Engineer: The target is a ubiquitin-like protein from Bdelloidea, possibly a single domain of it: MTSIPVSIKHGGTTYHMHLDNQSDISKSEQFNLIANHIHIPSDRLKLIYKGKRYTKDNWHDLSLISNMNFLSIGEQNEDETNIDTKDIECIMHQLKVDRNTAVRALKLHPNTIDAILYLGNK

The starting binder is a nanobody, numbered sequentially along its chain: DVQLVESGGGLVQAGGSLRLSCAASGFTISDYYMYWGRQAPGKGREWVSGIAGKSGLKAYASSVKGRFTISRDNAKNTLYLQMNNLKPEDTALYYCVKDVNGPGEEYNPDEPLGYWGQGTQVTVSS

A model of the two together, with the target as the first chain:
Amino acid sequence: MTSIPVSIKHGGTTYHMHLDNQSDISKSEQFNLIANHIHIPSDRLKLIYKGKRYTKDNWHDLSLISNMNFLSIGEQNEDETNIDTKDIECIMHQLKVDRNTAVRALKLHPNTIDAILYLGNK
Amino acid sequence: DVQLVESGGGLVQAGGSLRLSCAASGFTISDYYMYWGRQAPGKGREWVSGIAGKSGLKAYASSVKGRFTISRDNAKNTLYLQMNNLKPEDTALYYCVKDVNGPGEEYNPDEPLGYWGQGTQVTVSS
């Protein structure tokens, strides 16, 4: 089993990962594991390597080799750890905001009422 | 209902081993990307290792490569993390995650970004 180390830069953060297996692995699954690691949904993810833009649609054109360095573009999903899904969904439905917006507000104001007031005053 | 129950954590000496389990119900784990994350006190979340749906393609954060092994038993609908050569910096709450945006699925902003359990504590003493 061969391990392929890659790095992915997103904003000020660099992610380092190893992708196992080098035989007939689905290229889409490689792309999706990278997306999974850096928390950007695969249909929003763009990876830049040597000036070329790769999406889920053309990732199959890339021959992945060790120590490739990518720049990533795409909005990351916010970390929902320790946030009640019911509160997120309440804010999304009451205020018609996207999920990341609701999560960010709850990180600043863990009380749902306070998060709603925060978003309503913007 | 999606439910994930982590177990197998505990206190272990540096250099030791633990095997974490994540029992899943309400969905078939081989249909989704699954991963282990961890969070140490006062730090942000860290992605540790993931496994792709049908193919079982695995990936590891560089900090754990060669020491940790992700695996699954599809018949038991259970995800595992074998942790060897543990270090004090591995001390964290470990949780498994079902990625809502599985292979070939389009992003849906109305769905949770993932489902996770309460986690299992791993503490590595020096």
């Amino acid at each position: 089993m061969t391990s392929i180390p890659v790095s992915i830069k997103h904003g000020g953060t660099t992610y380092h990962m190893h992708l196992d297996n080098q035989s007939d692995i689905s290229k889409s699954e490689q792309f999706n594991l990278i997306a999974n690691h850096i928390h950007i949904p695969s249909d929003r993810l763009k990876l830049i390597y040597k000036g070329k833009r790769y999406t889920k649609d053309n990732w199959h054109d890339l021959s992945l080799i060790s120590n490739m360095n990518f720049l990533s573009i795409g909005e990351q999903n916010e970390d929902e750890t320790n946030i009640d899904t019911k509160d997120i969904e309440c804010i999304m439905h009451q205020l018609k905001v996207d999920r990341n917006t609701a999560v960010r507000a709850l990180k600043l104001h863990p009380n749902t009422i306070d998060a709603i007031l925060y978003l309503g005053n913007k | 209902d999606v439910q994930l129950v982590e177990s197998g954590g505990g206190l272990v000496q540096a250099g030791g081993s633990l095997r974490l389990s994540c029992a899943a119900s309400g969905f078939t784990i081989s249909d989704y990307y699954m991963y282990w994350g961890r969070q140490a006190p006062g730090k942000g979340r860290e992605w540790v290792s993931g496994i792709a749906g049908k193919s079982g393609l695995k990936a590891y954060a560089s900090s754990v490569k060669g020491r940790f092994t992700i695996s699954r038993d599809n018949a038991k609908n259970t995800l595992y993390l074998q942790m060897n050569n543990l270090k004090p910096e591995d001390t964290a709450l470990y949780y498994c995650v079902k990625d809502v945006n599985g292979p070939g699925e389009e992003y849906n902003p109305d769905e949770p970004l993932g489902y996770w359990g309460q986690g299992t504590q791993v503490t590595v003493s020096s």

Analyst: All structures and outcomes here are a model's predictions, not experimental measurements.

Engineer: The first variant makes Leu57→Phe in the binder's CDR2 and Leu113→Ala in CDR3. Leu57 rests against the target's Asn21, Ile25, Gln30 and Leu33, and Leu113 against its Asn77, Glu80 and Arg99. What happens?

Analyst: Computed binding is essentially unchanged, so the starting sequence remains the working design. Phe57 trades the target's Asn21 for Leu19 and Asp20, while Ala113 keeps only Asn77. A gain and a loss may cancel, or neither may matter much.

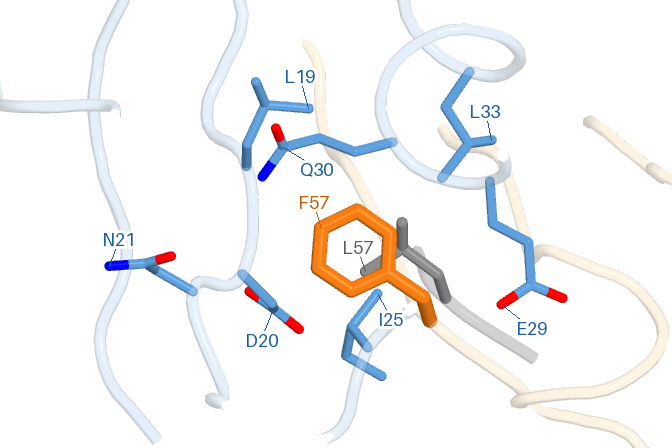
Leu57→Phe near the target's Leu19, Ile25 and Leu33, with the old side chain gray, the new one orange and target residues blue. Only one of the repeated predictions is pictured each time, with dashes for its possible hydrogen bonds; the text follows the consensus of the predictions, so the two can differ.

Engineer: What about Leu57→Ala with Tyr33→Phe? Tyr33, in CDR1, lies against the target's Glu29 and Asn32 and hydrogen-bonds to the latter.

Analyst: The predicted effect is positive, and this becomes the working design. Phe33 gives up the hydrogen bond but adds the target's Leu33, a suitable nonpolar partner. Ala57 touches only the target's Asn21 and Ile25, so bulk seems unnecessary there. This pair alone can't show which mutation helps.

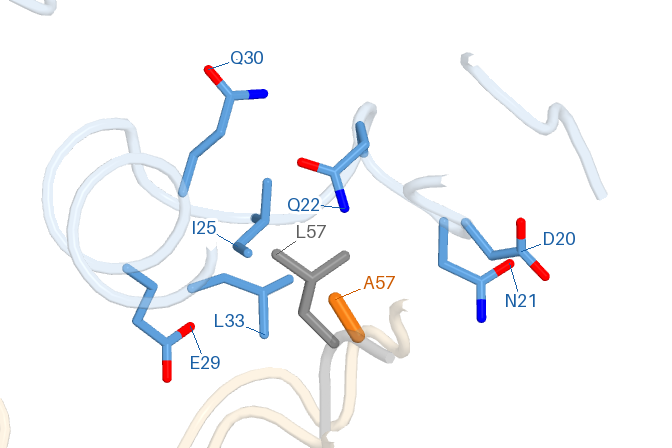
Leu57→Ala beside the target's Asn21, Ile25, Gln30 and Leu33.

Engineer: Next are Ala52→Ser and Ser55→Arg in CDR2. Ala52 grazes the target's Ile25 and Glu29. Ser55 touches that isoleucine and hydrogen-bonds to the glutamate through both backbone and side chain.

Analyst: Computed binding goes down, and both are dropped. Ser52 bonds to the target's Glu29 and Arg55 to its Asp24 backbone, but the side-chain bond from 55 to Glu29 disappears, as does one from the binder's Lys54 backbone. Some CDR3 contacts go too. Arginine may be too long for this turn, despite the acidic surroundings.

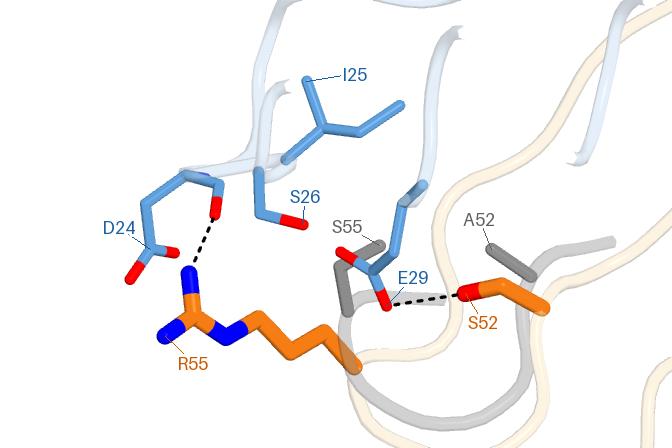
Ser55→Arg and Ala52→Ser around the target's Asp24, Ile25 and Glu29.

Engineer: How do Tyr35→Phe in CDR1 and Asp99→Pro in CDR3 fare? Tyr35 contacts the target's Asn36 and His39, and Asp99 hydrogen-bonds to the same asparagine.

Analyst: They are expected to reduce affinity sharply and aren't kept. The model can't place this binder reliably, leaving no contacts to interpret. Both remove polar groups near the target's Asn36, and proline may also distort the base of CDR3.

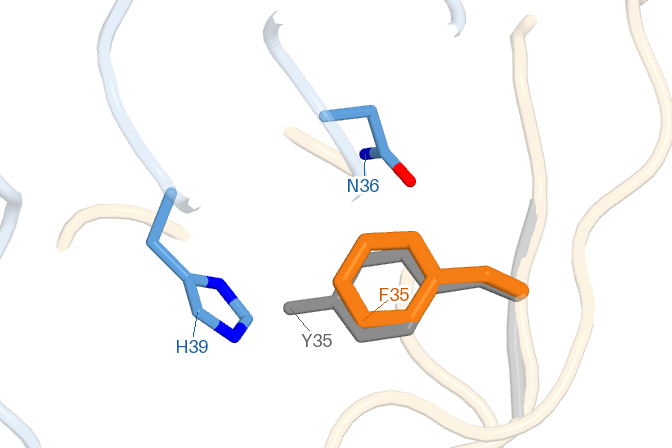
Tyr35→Phe, laid onto the earlier design's pose, by the target's Asn36 and His39.

Engineer: Suppose Phe33→Tyr restores the hydroxyl by itself. Phe33 currently sits against the target's Glu29, Asn32 and Leu33.

Analyst: The predicted effect is strongly negative, so Phe33 stays. Tyrosine keeps those neighbors and regains the bond to the target's Asn32, while the binder's Lys65 loses one to the target's Ser3. These contacts hardly explain so large a drop, though burying a hydroxyl may cost more than its bond repays. At least alongside Ala57, phenylalanine is favored.

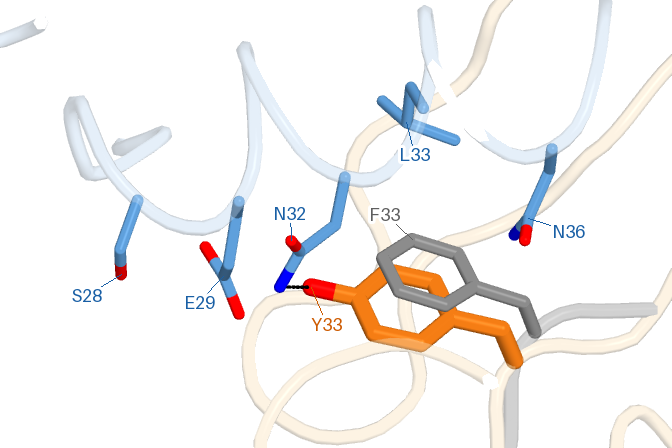
Phe33→Tyr among the target's Glu29, Asn32 and Leu33.

Engineer: Now take Tyr35→Glu with Gly53→Asp. Tyr35 meets the target's Asn36 and His39, while Gly53, in CDR2, only brushes its Glu29.

Analyst: Computed binding goes down steeply, with no dependable placement, and the variant is discarded. Losing the aromatic ring could be responsible, as could putting a negative charge beside the target's Glu29.

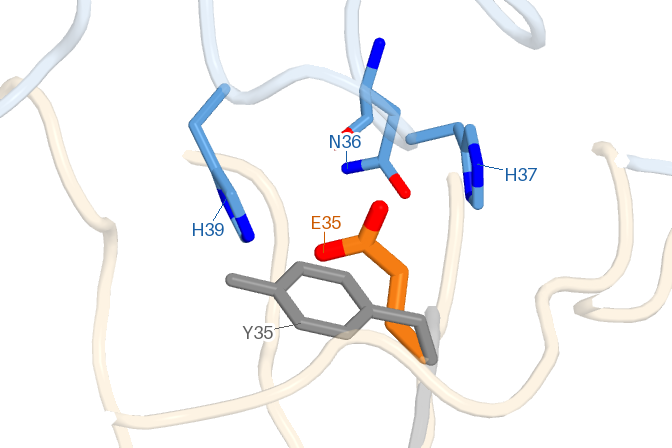
Tyr35→Glu, overlaid on the earlier design's pose, near the target's Asn36, His37 and His39.

Engineer: And Asp99→Gln alone, at the residue that hydrogen-bonds to the target's Asn36?

Analyst: That is expected to enhance affinity, and it joins the working design. Gln99 keeps the bond, although the binder's Leu113 loses touch with the target's Arg99. No added contact explains the gain, but a neutral amide may be easier to bury than a carboxylate.

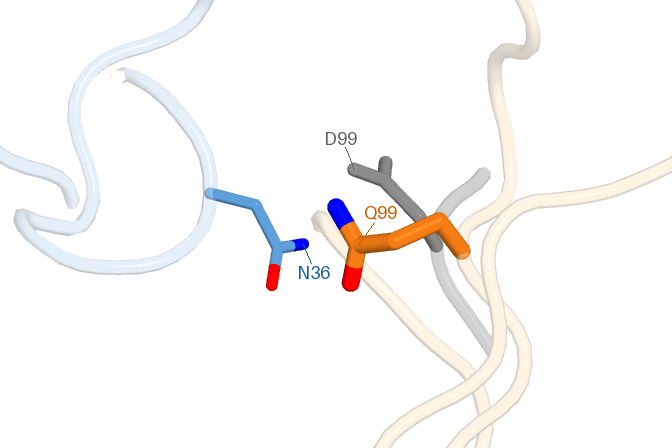
Asp99→Gln next to the target's Asn36.

Engineer: What does Lys58→Arg do in CDR2? The lysine's backbone hydrogen-bonds to the backbone of the target's Asp20.

Analyst: The predicted effect is neutral, so Lys58 remains. Arginine makes the same bond, and the binder's Ala57 and Ala59 pick up the target's Asn21 and Leu33, respectively. A main-chain interaction probably cares little which basic side chain is attached.

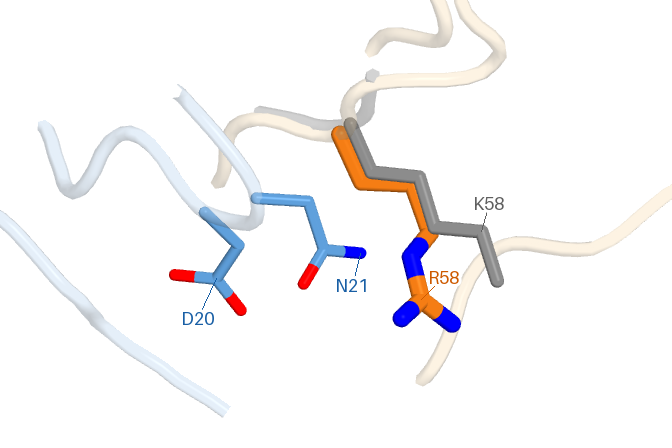
Lys58→Arg by the target's Asp20 and Asn21.

Engineer: In CDR3, Asp110 touches the target's Met92. What comes of Asp110→Tyr?

Analyst: Computed binding goes up, and Tyr110 is carried forward. The ring spans the target's Met92, Val97 and Asp98, plausibly covering nonpolar surface while removing a charge clash. Elsewhere in the loop, Pro103 settles against the target's Ser28 and Asn32, and Pro109 forms a main-chain hydrogen bond with its Arg99.

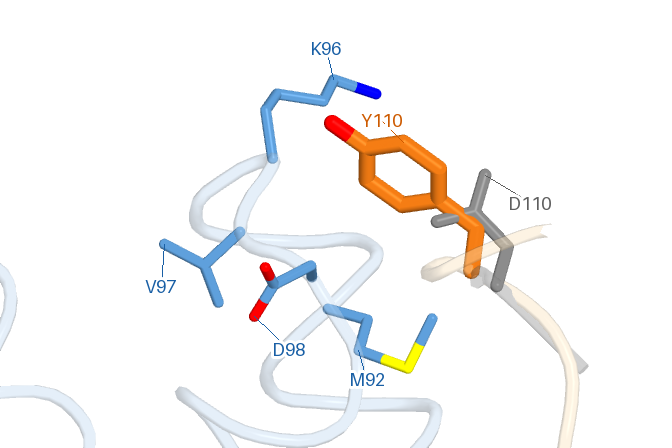
Asp110→Tyr against the target's Met92, Val97 and Asp98.

Engineer: Then consider Tyr110→Asp with Leu113→Gly. Tyr110 covers that patch, and Leu113 now leans on the target's His39, Pro41 and Asn77.

Analyst: The predicted effect is heavily negative, and neither is adopted. Asp110 retains only the target's Met92, Gly113 scarcely reaches its Asn77, and the binder's Pro103 loses contacts. A new bond from the binder's Tyr107 to the target's Arg44 doesn't compensate. Undoing the tyrosine likely accounts for part of this, and glycine may loosen the loop further.

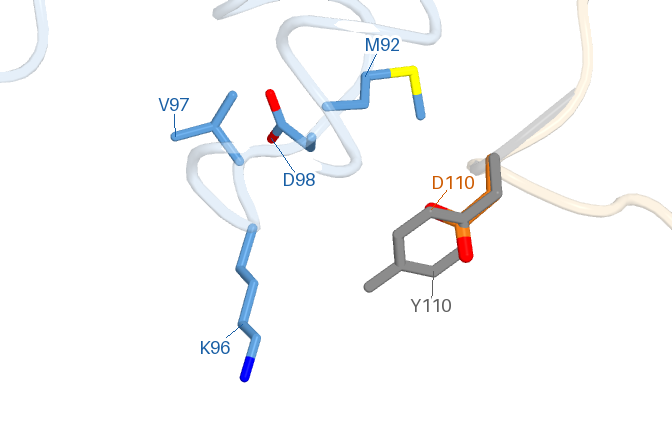
Tyr110→Asp near the target's Met92, Val97 and Asp98.

Engineer: Another variant pairs Tyr35→Arg with Pro112→Thr. Tyr35 adjoins the target's Asn36 and His39, and Pro112, in CDR3, its Arg99.

Analyst: Computed binding goes far down, the model finds no trustworthy arrangement, and the working design stands. Every replacement of Tyr35 so far ends this way, suggesting that both ring and hydroxyl matter. Each has a companion mutation, though, so that remains an inference.

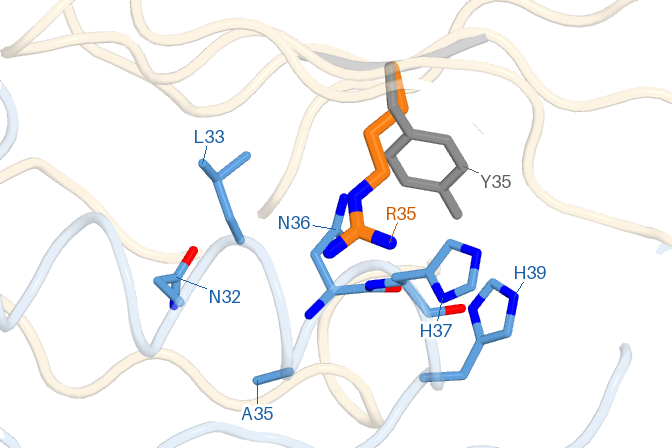
Tyr35→Arg, placed on the earlier design's pose, near the target's Asn32, Asn36 and His39.

Engineer: How about Pro103→Val and Glu111→Ser in CDR3? Pro103 nestles against the target's Ser28, Glu29 and Asn32, whereas Glu111 just skims its Arg99.

Analyst: The pair is expected to reduce affinity and is set aside. Val103 makes no consistent contact with the target, while Ser111 skims the arginine as before. Proline's rigidity may be what holds this stretch against the target's helix.

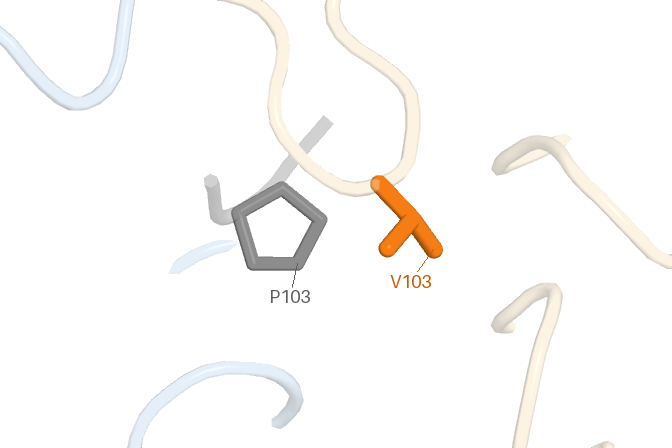
Pro103→Val, with the old binder laid onto the new pose and no target residue close enough to draw.

Engineer: What follows from Tyr107→Ala and Tyr110→Asn? Tyr107, also in CDR3, lies on the target's Pro41, Asp43 and Arg44, with a backbone bond to Asp43. Tyr110 covers its Met92, Val97 and Asp98.

Analyst: A large negative effect is predicted, so both tyrosines stay. Ala107 keeps only the backbone bond, Asn110 makes just glancing contacts, and the binder's Pro103 comes away from the target. The rings probably supply surface that smaller residues can't, though their shares aren't separable.

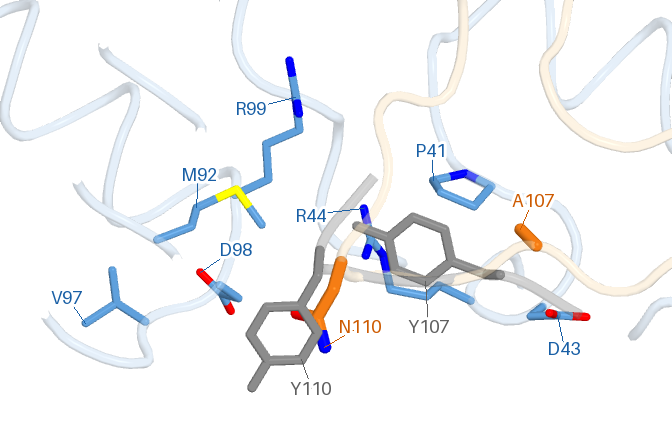
Tyr107→Ala and Tyr110→Asn near the target's Pro41, Arg44, Met92 and Val97.

Engineer: Take Pro109→Ile with Glu111→Met. Pro109 shares a main-chain bond with the target's Arg99, which Glu111 lightly touches.

Analyst: Computed binding goes down a long way, and these are left out. Neither new residue holds a contact, and the binder shifts: its Tyr35 and Arg45 leave the target's His39, and its Gln39 loses a bond to the target's Thr81. The loop's shape may matter more here than added hydrophobicity.

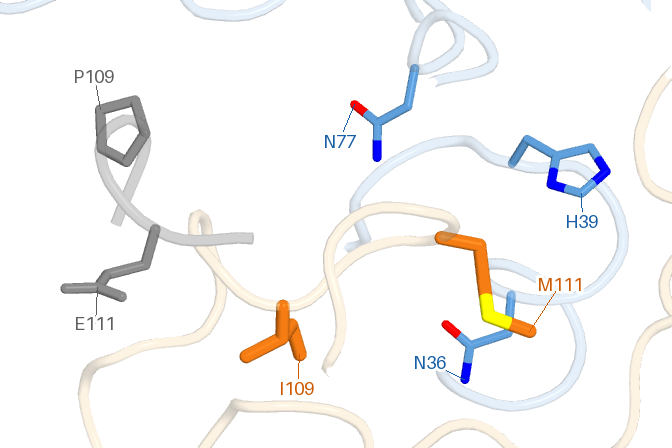
Pro109→Ile and Glu111→Met, with the old binder laid onto the new pose and the target's Asn36, His39 and Asn77 drawn.

Engineer: What about Ser55→Ile on its own? The serine touches the target's Ile25 and bonds to its Glu29 through backbone and hydroxyl.

Analyst: It is expected to reduce affinity greatly, so serine is retained. Ile55 touches the target's Ser26 and Glu29 and keeps the backbone bond, but has no hydroxyl to offer. The binder's framework gains some contacts while its Phe33, Tyr35 and Gln39 lose others. Together with the arginine variant, this suggests a need for a small hydrogen-bond donor.

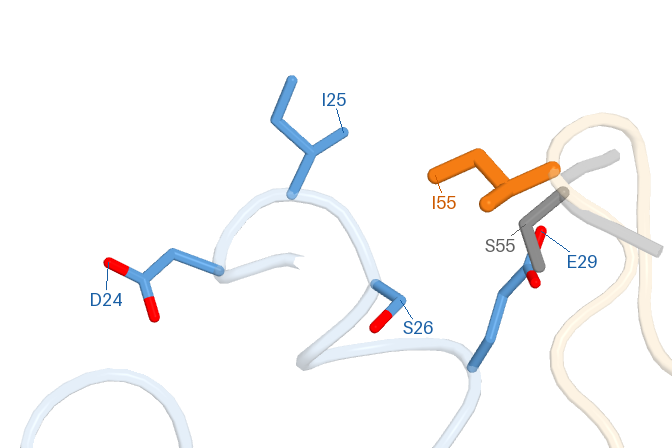
Ser55→Ile beside the target's Ile25, Ser26 and Glu29.

Engineer: Now Gly53→Pro comes with Lys58→Arg. Gly53 hardly reaches the target's Glu29, and Lys58 has its main-chain bond to the target's Asp20.

Analyst: The predicted effect is positive, and both enter the working design. Pro53 rests against the target's Glu29, while Arg58 preserves the main-chain bond. Since arginine alone made little difference earlier, proline is the likelier contributor, perhaps by stiffening the CDR2 turn.

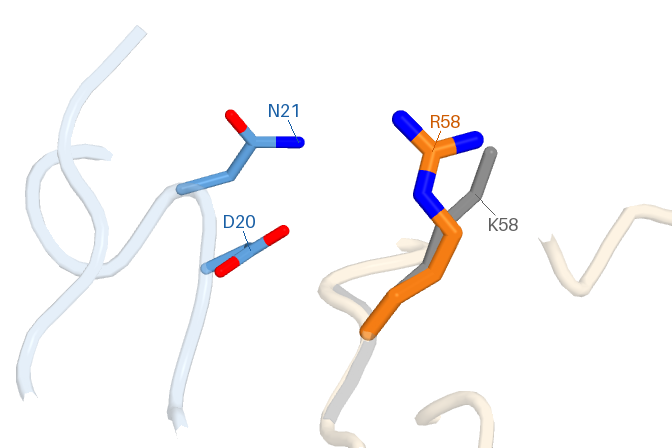
Lys58→Arg alongside the target's Asp20 and Asn21.

Engineer: And Glu106→Ser in CDR3? The glutamate has only a faint contact with the target's Asp43.

Analyst: Computed binding goes down, so Glu106 is kept. Serine makes the same faint contact, and the contacts don't explain the loss.

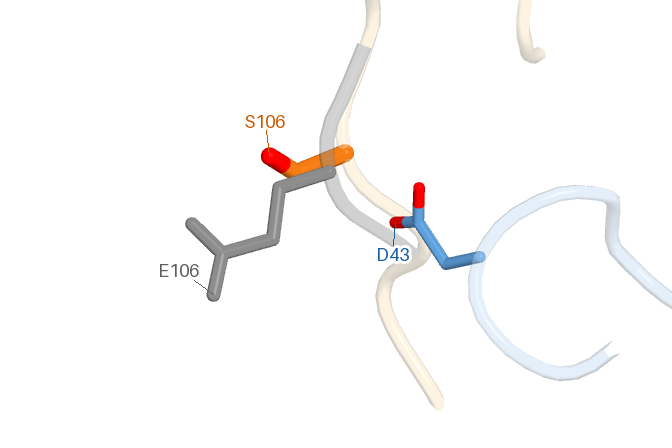
Glu106→Ser near the target's Asp43.

Engineer: Which design comes out best overall?

Analyst: The one carrying Tyr33→Phe, Gly53→Pro, Leu57→Ala, Lys58→Arg, Asp99→Gln and Asp110→Tyr. Its predicted binding is far better than the start's, and the model is confident in its interface: DVQLVESGGGLVQAGGSLRLSCAASGFTISDYFMYWGRQAPGKGREWVSGIAPKSGARAYASSVKGRFTISRDNAKNTLYLQMNNLKPEDTALYYCVKQVNGPGEEYNPYEPLGYWGQGTQVTVSS

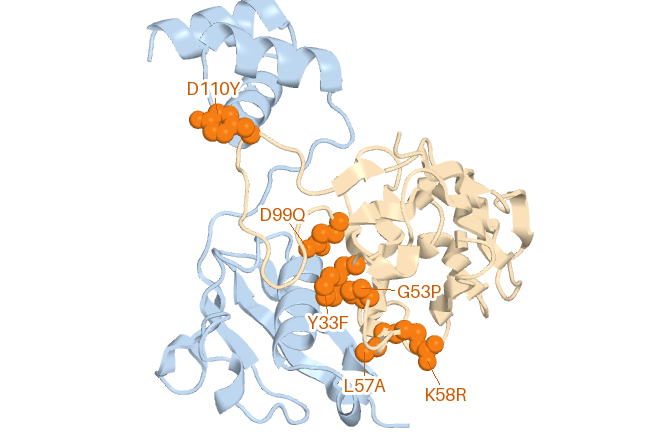
The whole final complex, with the target pale blue, the binder pale orange and side chains that differ from the start as orange spheres.

Engineer: So what does this target want from a binder?

Analyst: Along the target's helix from Glu29 to Asn36, the predictions favor a nonpolar ring at binder position 33, a small hydroxyl-bearing residue at 55, a neutral amide at 99, and probably proline at 53 and tyrosine at 35. Position 57 can be small.

The binder's Arg58, Tyr60 and Ser62 pair through their backbones with the target's strand from His16 to Asp20. Its framework Arg45, Trp47 and Lys65 meet the target's Asp79, Asn36 and Asp20, respectively, though none of these framework positions is varied.

In CDR3, the predictions favor tyrosine at 110 over the target's Met92 and Val97, and Glu106 for reasons that remain unclear. Paired mutations also argue for keeping Tyr107, Leu113 and the loop's prolines. They disfavor bulk at 55, a hydroxyl on the ring at 33, and acids at 99 and 110, and they give no support to adding a hydrogen bond for its own sake.